Target: an archaeal HTH DNA binding domain protein.

Target sequence: MQEKPLKVKAATIKLYHHGCPNSLSSEKHPGITLEQVSPVIAFAHKPKSVAYKLLWNVQADSPSELNEYLTYLKHHAKTRQMRVIDKGKNSALIFHSANSPSSSYERILQSGVVYTGPCITRAGYEIHPIVAIDPHGINKALNELSEIGDIKVANIGSFKGLRAELGITTKQAEALDIALKSDYYTWPRSSKLDDLAKTAGISRRSLQERLRRAESKLIPYAAREFLKKHF

Starting minibinder sequence: MSRSELEREFLRARLTAQRAAQRLLHNGASPSNRRAFRRALRAFEEIAAELERSSDGDNDPFLRILRYHRRFFDQVRRILRRS

Computed backbone of the complex, before any changes:
């Protein structure tokens, strides 16, 4: 007996999380981006609050903004403990234990959804990139989050891979595959466009056009990713 | 193993590794907690490799889930090296 393939829906949920020390602190420090790299490590629930422990990657526009933010967060009234694990010029990996009215991460995990990337918190808003394995999961996540903050949903729908997000056509993807398999992008170059075109069964001009259009979509994306300026 | 079986096994292995990592970070890096995390991470990476081989590329949401959680596990390993 063969199991059915899982069907997935994707969403990017933008949340203004009421009373959360992390969201509120990011609102006060707009040059700071918080990347929640871990699930909530631990909880201790009380009638109207939760004590949590998180692993965060803090990114700052400048070293002075980083230092100001870390000092602010360490002395925040809701912080129980903060420990810097690793620190760069414009970034830090921290453990942060704090009291909050609620945990958005916990609420989302209870909804049967899975993260496809870190929760990003910036300027008072949390961005939750998720997919639902259960067809009801997105609506359940929205309901849970509406209890703890104001929701601005960015996208709901079928999962769209990076290729579709960047608008890379099937023909462009095929051209890229041929180029990669032929080590076309090596230095020094080990293959010629004529050879790639013969493999693809098209003219040299058509292959070159497909590669140029694919490159125009991929290179800006990859540069943004390496420079950590993506959303 | 079918693709759908791989997806379900991957999600189970991911959750097991996540729980082991959370216990290690919360309760401390005892030898027992370190062994449990390493075992769970090894199982996760074995299933992840099968998932990557069966994937048809960037349109696969399970690769996105994989990359995100692997990043978390890598951060846990960095923390363990400091202790």
């Amino acid at each position: 007996m063969q199991e059915k393939p899982l069907k997935v829906k994707a969403a990017t949920i933008k949340l203004y999380h009421h009373g959360c020390p992390n969201s509120l602190s990011s609102e006060k420090h707009p040059g700071i981006t918080l990347e929640q790299v871990s699930p909530v490590i631990a909880f201790a629930h009380k009638p109207k609050s939760v004590a949590y422990k998180l692993l965060w990657n803090v990114q700052a526009d400048s070293p002075s903004e980083l230092n100001e933010y870390l000092t602010y967060l360490k002395h925040h009234a809701k912080t129980r403990q903060m420990r810097v694990i690793d620190k760069g010029k414009n970034s830090a990996l921290i453990f942060h234990s704090a009291n909050s009215p609620s945990s958005s991460y916990e609420r989302i995990l209870q909804s049967g959804v899975v993260y496809t990337g870190p929760c990003i918190t910036r300027a008072g808003y949390e961005i939750h990139p998720i997919v639902a394995i259960d067809p009801h999961g997105i609506n359940k996540a929205l309901n849970e989050l509406s209890e703890i903050g104001d929701i601005k949903v960015a996208n709901i729908g079928s999962f769209k891979g990076l290729r579709a997000e960047l608008g890379i056509t099937t023909k462009q993807a095929e051209a890229l595959d041929i180029a990669l398999k032929s080590d076309y992008y090596t230095w020094p170059r080990s293959s010629k466009l004529d050879d790639l075109a013969k493999t693809a069964g098209i003219s040299r001009r058509s292959l070159q056009e497909r590669l140029r259009r694919a490159e125009s979509k991929l290179i800006p994306y990859a540069a943004r990713e390496f420079l950590k300026k993506h959303f | 193993m079918s693709r759908s079986e791989l997806e379900r096994e991957f999600l189970r292995a991911r959750l097991t590794a996540q729980r082991a990592a959370q216990r290690l970070l919360h309760n401390g890096a005892s030898p027992s907690n370190r062994r449990a995390f390493r075992r769970a991470l090894r199982a996760f990476e074995e299933i992840a490799a099968e998932l990557e081989r069966s994937s048809d590329g960037d349109n696969d949401p399970f690769l996105r889930i994989l990359r995100y959680h692997r990043r978390f596990f890598d951060q846990v390993r960095r923390i363990l090296r400091r202790s």

All structures here are predictions, and each binding outcome is computed from them rather than measured.

## Trial 1

H69V, R78K, I79N and R82Y alter the binder's third helix. His69 grazes target Val114 and Tyr115, Arg78 forms a salt bridge with Asp86, Ile79 rests on Leu55 and Ile85, and Arg82 hydrogen-bonds to the Ile85 backbone. Think of this set as a predicted downgrade to binding, so the starting design remains the reference. The variant cannot be placed reliably. Polar asparagine may suit the hydrophobic patch poorly, although no mutation is isolated.

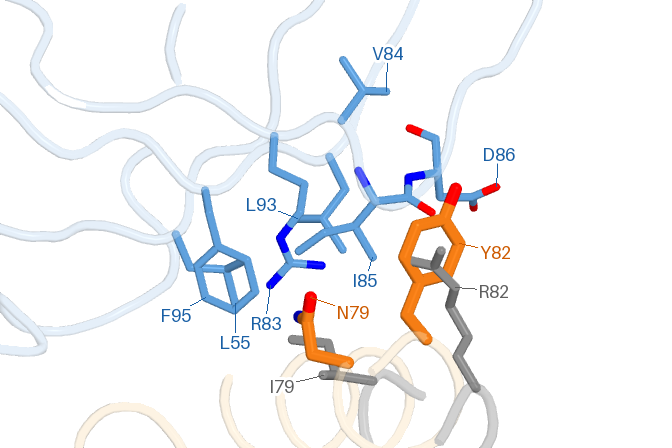
I79N and R82Y, overlaid on the reference pose near target Leu55, Ile85 and Asp86, with old side chains gray, new ones orange and target residues blue. These views use one predicted model apiece and draw its polar contacts as dashes; the description keeps to bonds found in a majority of the models.

## Trial 2

Y68H replaces a third-helix tyrosine lying against the target loop from Tyr115 to Pro118. The mutation greatly boosts predicted binding and enters the reference. His68 keeps those contacts and adds target Val37, suggesting that its smaller ring fits better between the two loops.

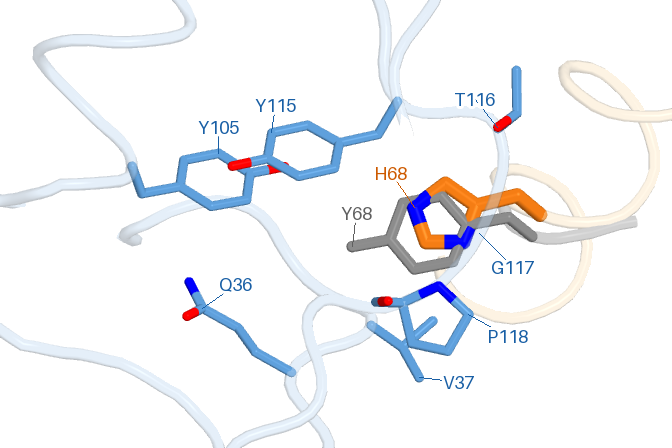
Y68H with target Val37 and Tyr115 to Pro118.

## Trial 3

Q18S, N59E, F72N and Q75A come together. First-helix Gln18 touches target Pro39, and loop residue Asn59 hydrogen-bonds to the Gly161 backbone. In the third helix, Phe72 covers target Val37 to Pro39, while Gln75 hydrogen-bonds to Asn57 and touches Leu93. In terms of predicted binding, this is a large step backward from the reference. No dependable pose emerges, perhaps because several contacting side chains shrink at once.

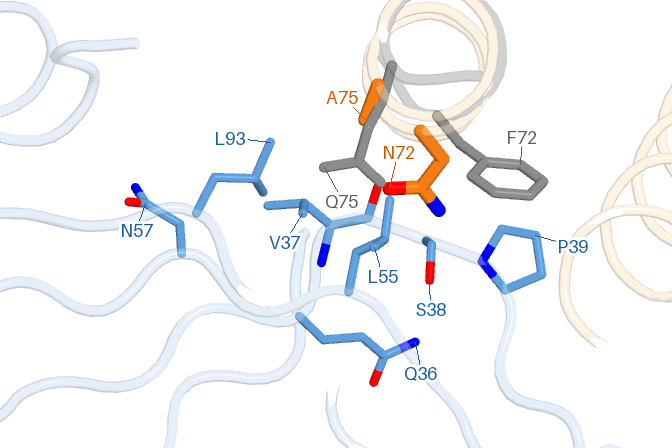
F72N and Q75A with target Val37, Pro39, Asn57 and Leu93.

## Trial 4

The mutations are Q22N, D56N, P61I and R82L. Binder Gln22 touches target Pro39 and hydrogen-bonds to the Val40 backbone, while loop residue Asp56 has no steady partner. Pro61, early in the third helix, meets target Val8 and Phe159, and Arg82 now pairs with Asp86. Think of these as a major downgrade to modelled binding.

Asn22 touches target Ile41 instead, Ile61 trades Val8 for Thr116, Leu82 only brushes Ile85, and Asn56 stays unengaged. The lost hydrogen bond and salt bridge may contribute, as may His68 losing target Val37.

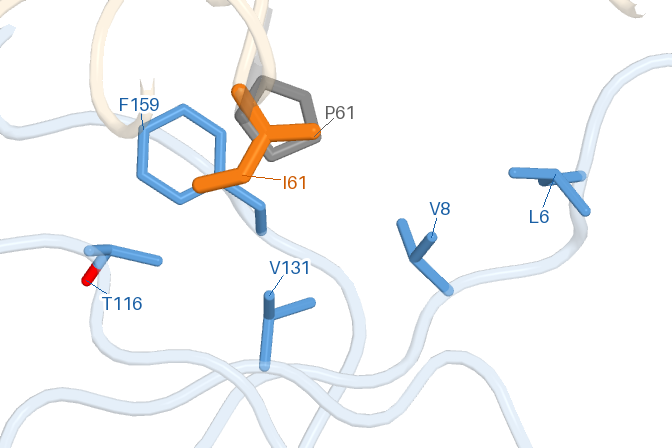
P61I with target Val8, Thr116 and Phe159.

## Trial 5

Q18R, H68T, R71T and Q75L are combined. Binder Gln18 touches target Pro39, His68 spans Val37 and the Tyr115 loop, Arg71 touches Val37 and forms a salt bridge with Glu35, and Gln75 contacts Asn57 and Leu93. Together, the mutations sharply reduce predicted binding. The pose is uncertain, but threonine offers neither histidine's ring nor arginine's charge, and leucine cannot replace glutamine's side-chain hydrogen bond.

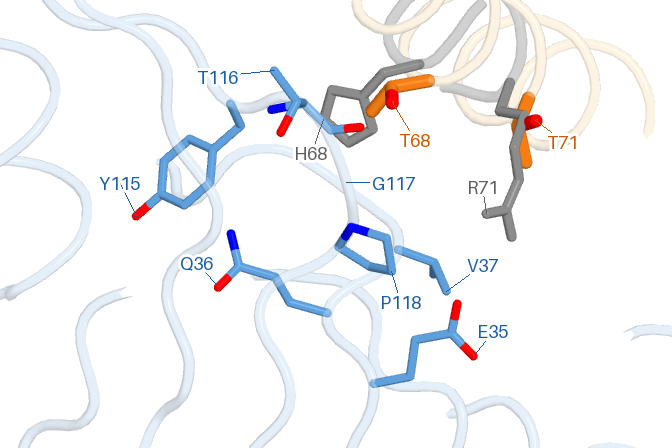
H68T and R71T with target Glu35, Val37 and Tyr115 to Pro118.

## Trial 6

R3L changes a first-helix arginine with no steady target contact. For predicted binding, it falls far behind the reference. Leu3 reaches target Gln2 and Pro5, while binder Asn59 loses its bond to Gly161, and Gln75 and Ile79 lose Leu93. The binder may shift as a whole, but the contacts do not clearly explain so large a loss.

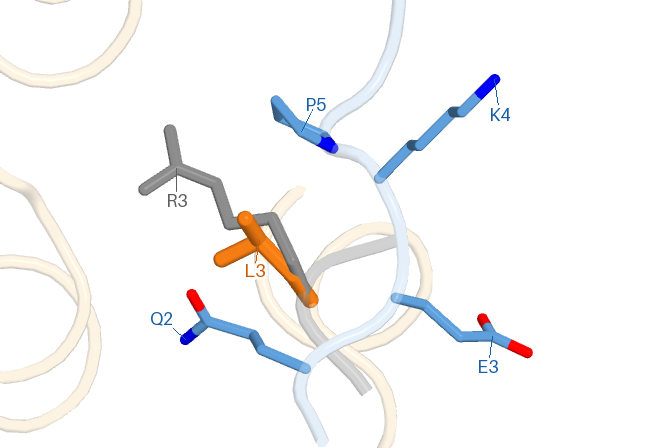
R3L with target Gln2 to Pro5.

## Trial 7

E7Q and H26Q in the first helix accompany R64L and I79Y in the third. Glu7 touches target Leu6, and His26 touches Ala42 and hydrogen-bonds to Lys53. Arg64 lies against target Thr116 and Phe159, and Ile79 against Leu55, Ile85 and Leu93. Think of the combination as a predicted upgrade to binding, and as the new reference.

Gln7 adds target Pro5 and a hydrogen bond to the Leu6 backbone, Gln26 moves to Ile41, Leu64 keeps its partners, and Tyr79 exchanges Leu93 for Phe95. An aromatic ring plausibly suits that hydrophobic strand surface, though the credit cannot be divided.

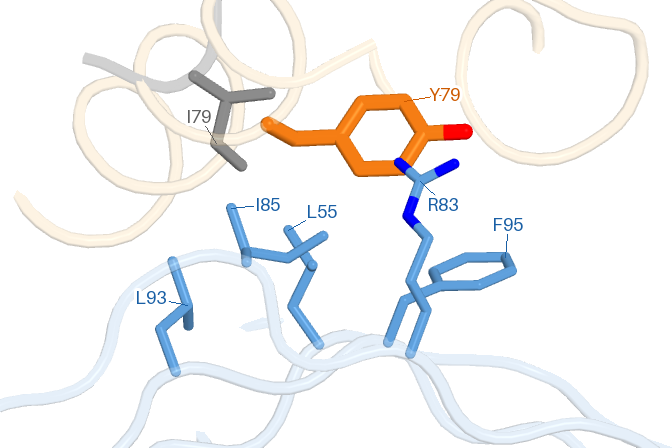
I79Y with target Leu55, Ile85, Leu93 and Phe95.

## Trial 8

This trial makes Q7P, Q22S, L64E and Y79F. Binder Gln7 and Gln22 hydrogen-bond to the backbones of target Leu6 and Val40, respectively, Leu64 meets Thr116 and Phe159, and Tyr79 covers Leu55, Ile85 and Phe95. The set cuts predicted binding steeply, leaving no well-defined pose. Proline may disrupt the first helix, and glutamate may suit Phe159 poorly. The tyrosine hydroxyl's own importance remains unknown.

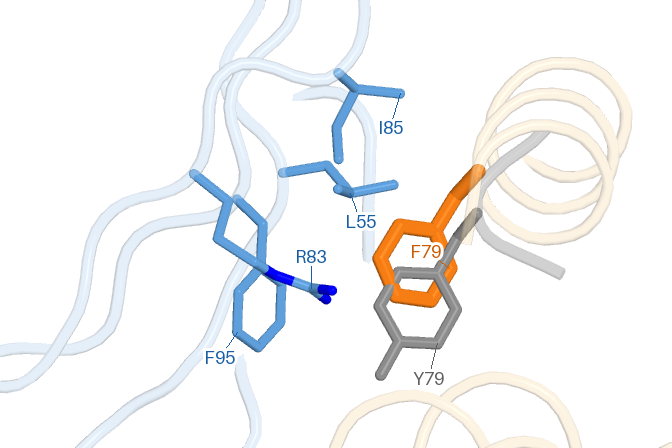
Y79F with target Leu55, Ile85 and Phe95.

## Trial 9

The mutations are S4D, Q7E, E50A and Y79A. Binder Ser4 hydrogen-bonds to target Glu3 and touches Leu6, Gln7 contacts Pro5 and Leu6, second-helix Glu50 has no steady partner, and Tyr79 covers the Leu55 patch. In terms of expected binding, this is a long step back from the reference. With no reliable pose, possible causes include repulsion from target Glu3 and the gap left by alanine at position 79.

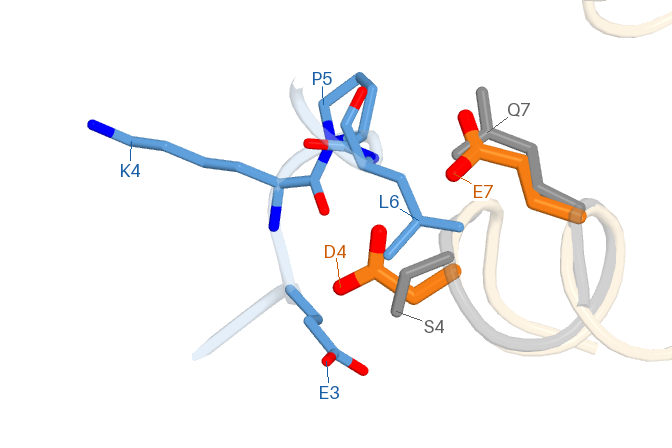
S4D and Q7E, overlaid on the reference pose beside target Glu3 to Leu6.

## Trial 10

N27E changes a first-helix residue without a steady target contact. Think of it as neutral for predicted binding, leaving the reference unchanged. Glu27 also stays clear of the target, which probably explains the tolerance, although binder Ser2 and Ser4 lose hydrogen bonds to target Glu3.

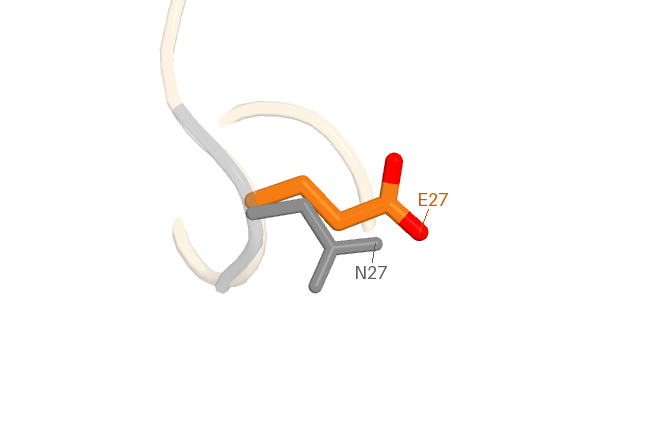
N27E, with no target residue close enough to draw.

## Trial 11

F72S removes the third-helix ring covering target Val37, Ser38 and Pro39. It boosts predicted binding and joins the reference. Ser72 still touches Val37 and hydrogen-bonds to its backbone, while binder His68 regains target Pro118 and His69 settles against Tyr115. A small hydroxyl side chain may satisfy the loop backbone and let the helix seat better. Polar asparagine in trial 3 came with other mutations, so it offers no clean comparison.

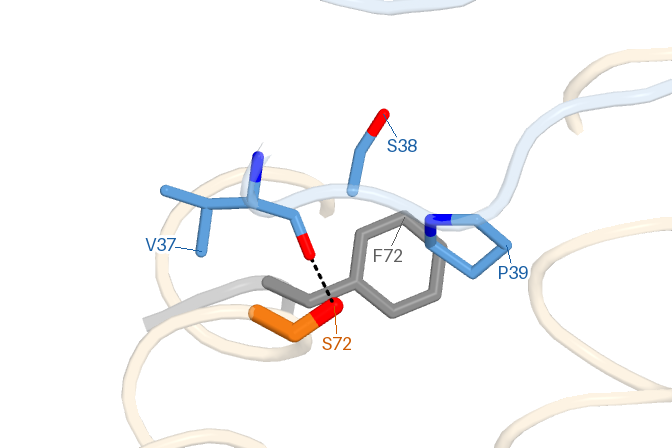
F72S with target Val37, Ser38 and Pro39.

## Trial 12

R39E reverses a charge on the binder's second helix, where Arg39 has no steady target contact. For predicted binding, it is neither a gain nor a loss, and the reference stands. Glu39 likewise finds no partner, so charge here probably matters little.

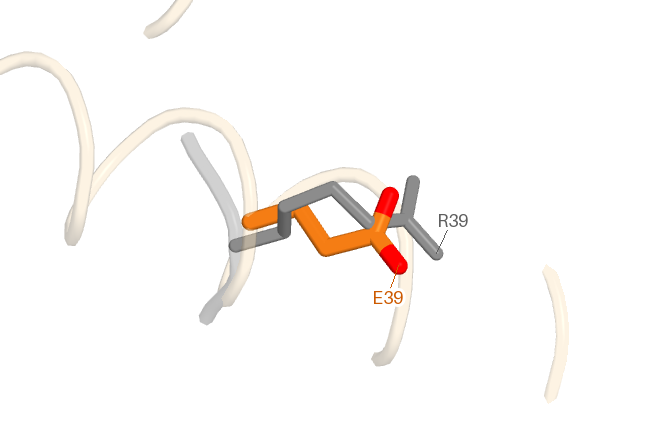
R39E, with no target residue within drawing range.

## Trial 13

S2T alters the binder's N-terminal loop, where Ser2 grazes target Met1 and Glu3. Think of it as neutral for modelled binding; it is not retained. Thr2 only brushes Glu3, consistent with a conservative change at the interface's edge.

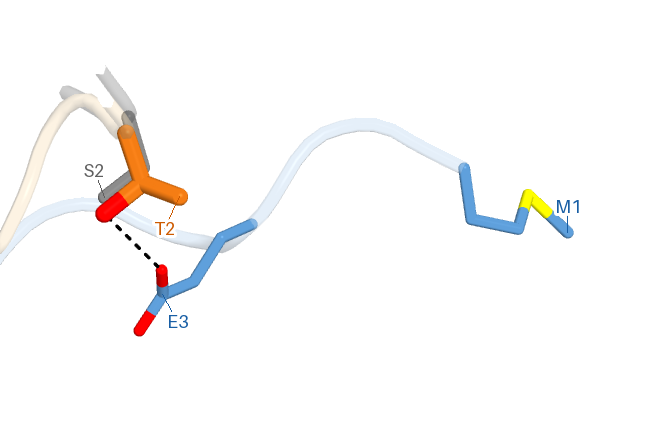
S2T with target Met1 and Glu3.

## Trial 14

R14L, P61Q, H68R and R71G come together. First-helix Arg14 touches target Val114, Pro61 meets Val8 and Phe159, His68 spans Val37 and the Tyr115 loop, and Arg71 pairs with Glu35. The mutations greatly reduce predicted binding, and the binder's placement becomes uncertain. Arginine may fit the histidine site poorly, while glycine removes a salt bridge and tends to destabilize helices.

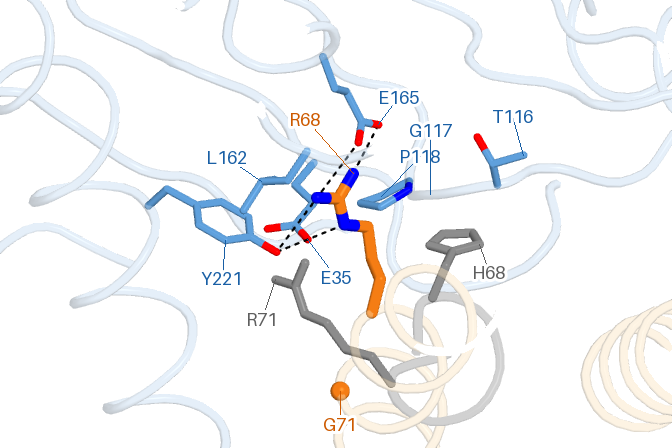
H68R and R71G with target Glu35 and Thr116 to Pro118.

## Trial 15

R71E reverses the charge of the third-helix arginine that pairs with target Glu35 and touches Val37. In terms of predicted binding, it is a large step backward from the reference. Glu71 has no steady contact, and binder His68 also loses Val37. Replacing attraction to Glu35 with repulsion is the likely cause, and the lone mutation suggests that losing Arg71 also mattered in trials 5 and 14.

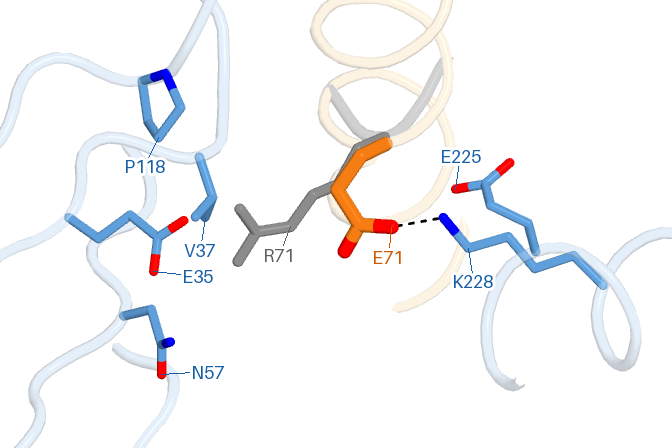
R71E with target Glu35 and Val37.

## Trial 16

The mutations are Q26G, L64K, Q75M and R82K. Binder Gln26 touches target Ile41 and bonds to Lys53 through its own backbone, and Leu64 meets Thr116 and Phe159. Gln75 hydrogen-bonds to target Ser38 and Asn57 and touches Leu55 and Leu93, while Arg82 touches Ile85 and pairs with Asp86. Think of the set as neutral for predicted binding; the reference stays.

Gly26 keeps the backbone bond, Lys64 keeps Phe159, Met75 contacts Val37 and Leu93, and Lys82 keeps Ile85 without the salt bridge. Nonpolar contact may offset the lost polar interactions, or those may be dispensable.

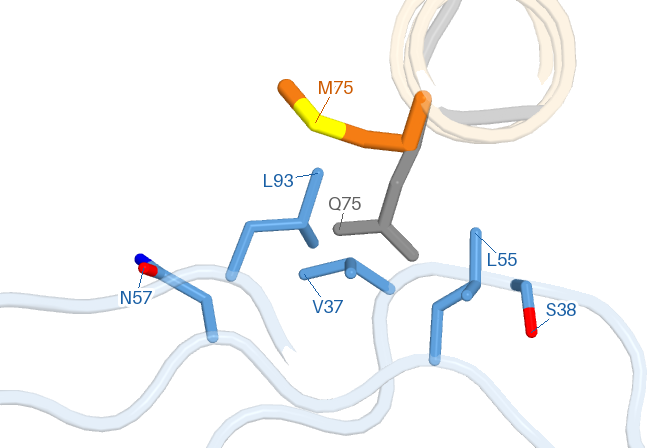
Q75M with target Val37, Ser38, Leu55, Asn57 and Leu93.

## Overall best design

The best design carries E7Q, H26Q, R64L, Y68H, F72S and I79Y. It has a confidently modelled interface and is predicted to bind far better than the starting design.

Final sequence: MSRSELQREFLRARLTAQRAAQRLLQNGASPSNRRAFRRALRAFEEIAAELERSSDGDNDPFLLILRHHRRSFDQVRRYLRRS

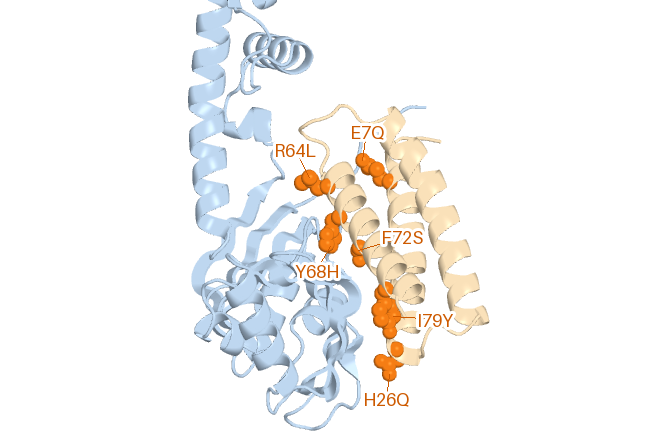
The final complex, with the target pale blue, the binder pale orange and side chains that differ from the start as orange spheres.

## What the target favors

The predictions favor three features on the binder's third helix, each supported by a single mutation: a compact histidine ring at 68 between target Val37 and the Tyr115 loop, arginine at 71 opposite Glu35, and serine at 72 bonding to the Val37 backbone.

Support elsewhere comes from grouped mutations or contacts alone. The favored design sets binder Pro61, Phe62, Leu64 and Ile65 against the largely hydrophobic surface of target Leu6, Val8, Val114, Val131, Ile133 and Phe159. Aromatic Tyr79 covers target Leu55, Ile85 and Phe95, and Arg78 and Arg82 pair with Asp86. On the first helix, glutamines at 7 and 22 bond to the target backbone. Binder positions 2, 27 and 39 appear tolerant, as do 26, 64, 75 and 82 in one combination.

The predictions argue against negative charge at binder position 71 and leucine at 3. They also discourage changing several contacting residues at once, which usually lowers modelled binding and obscures the cause.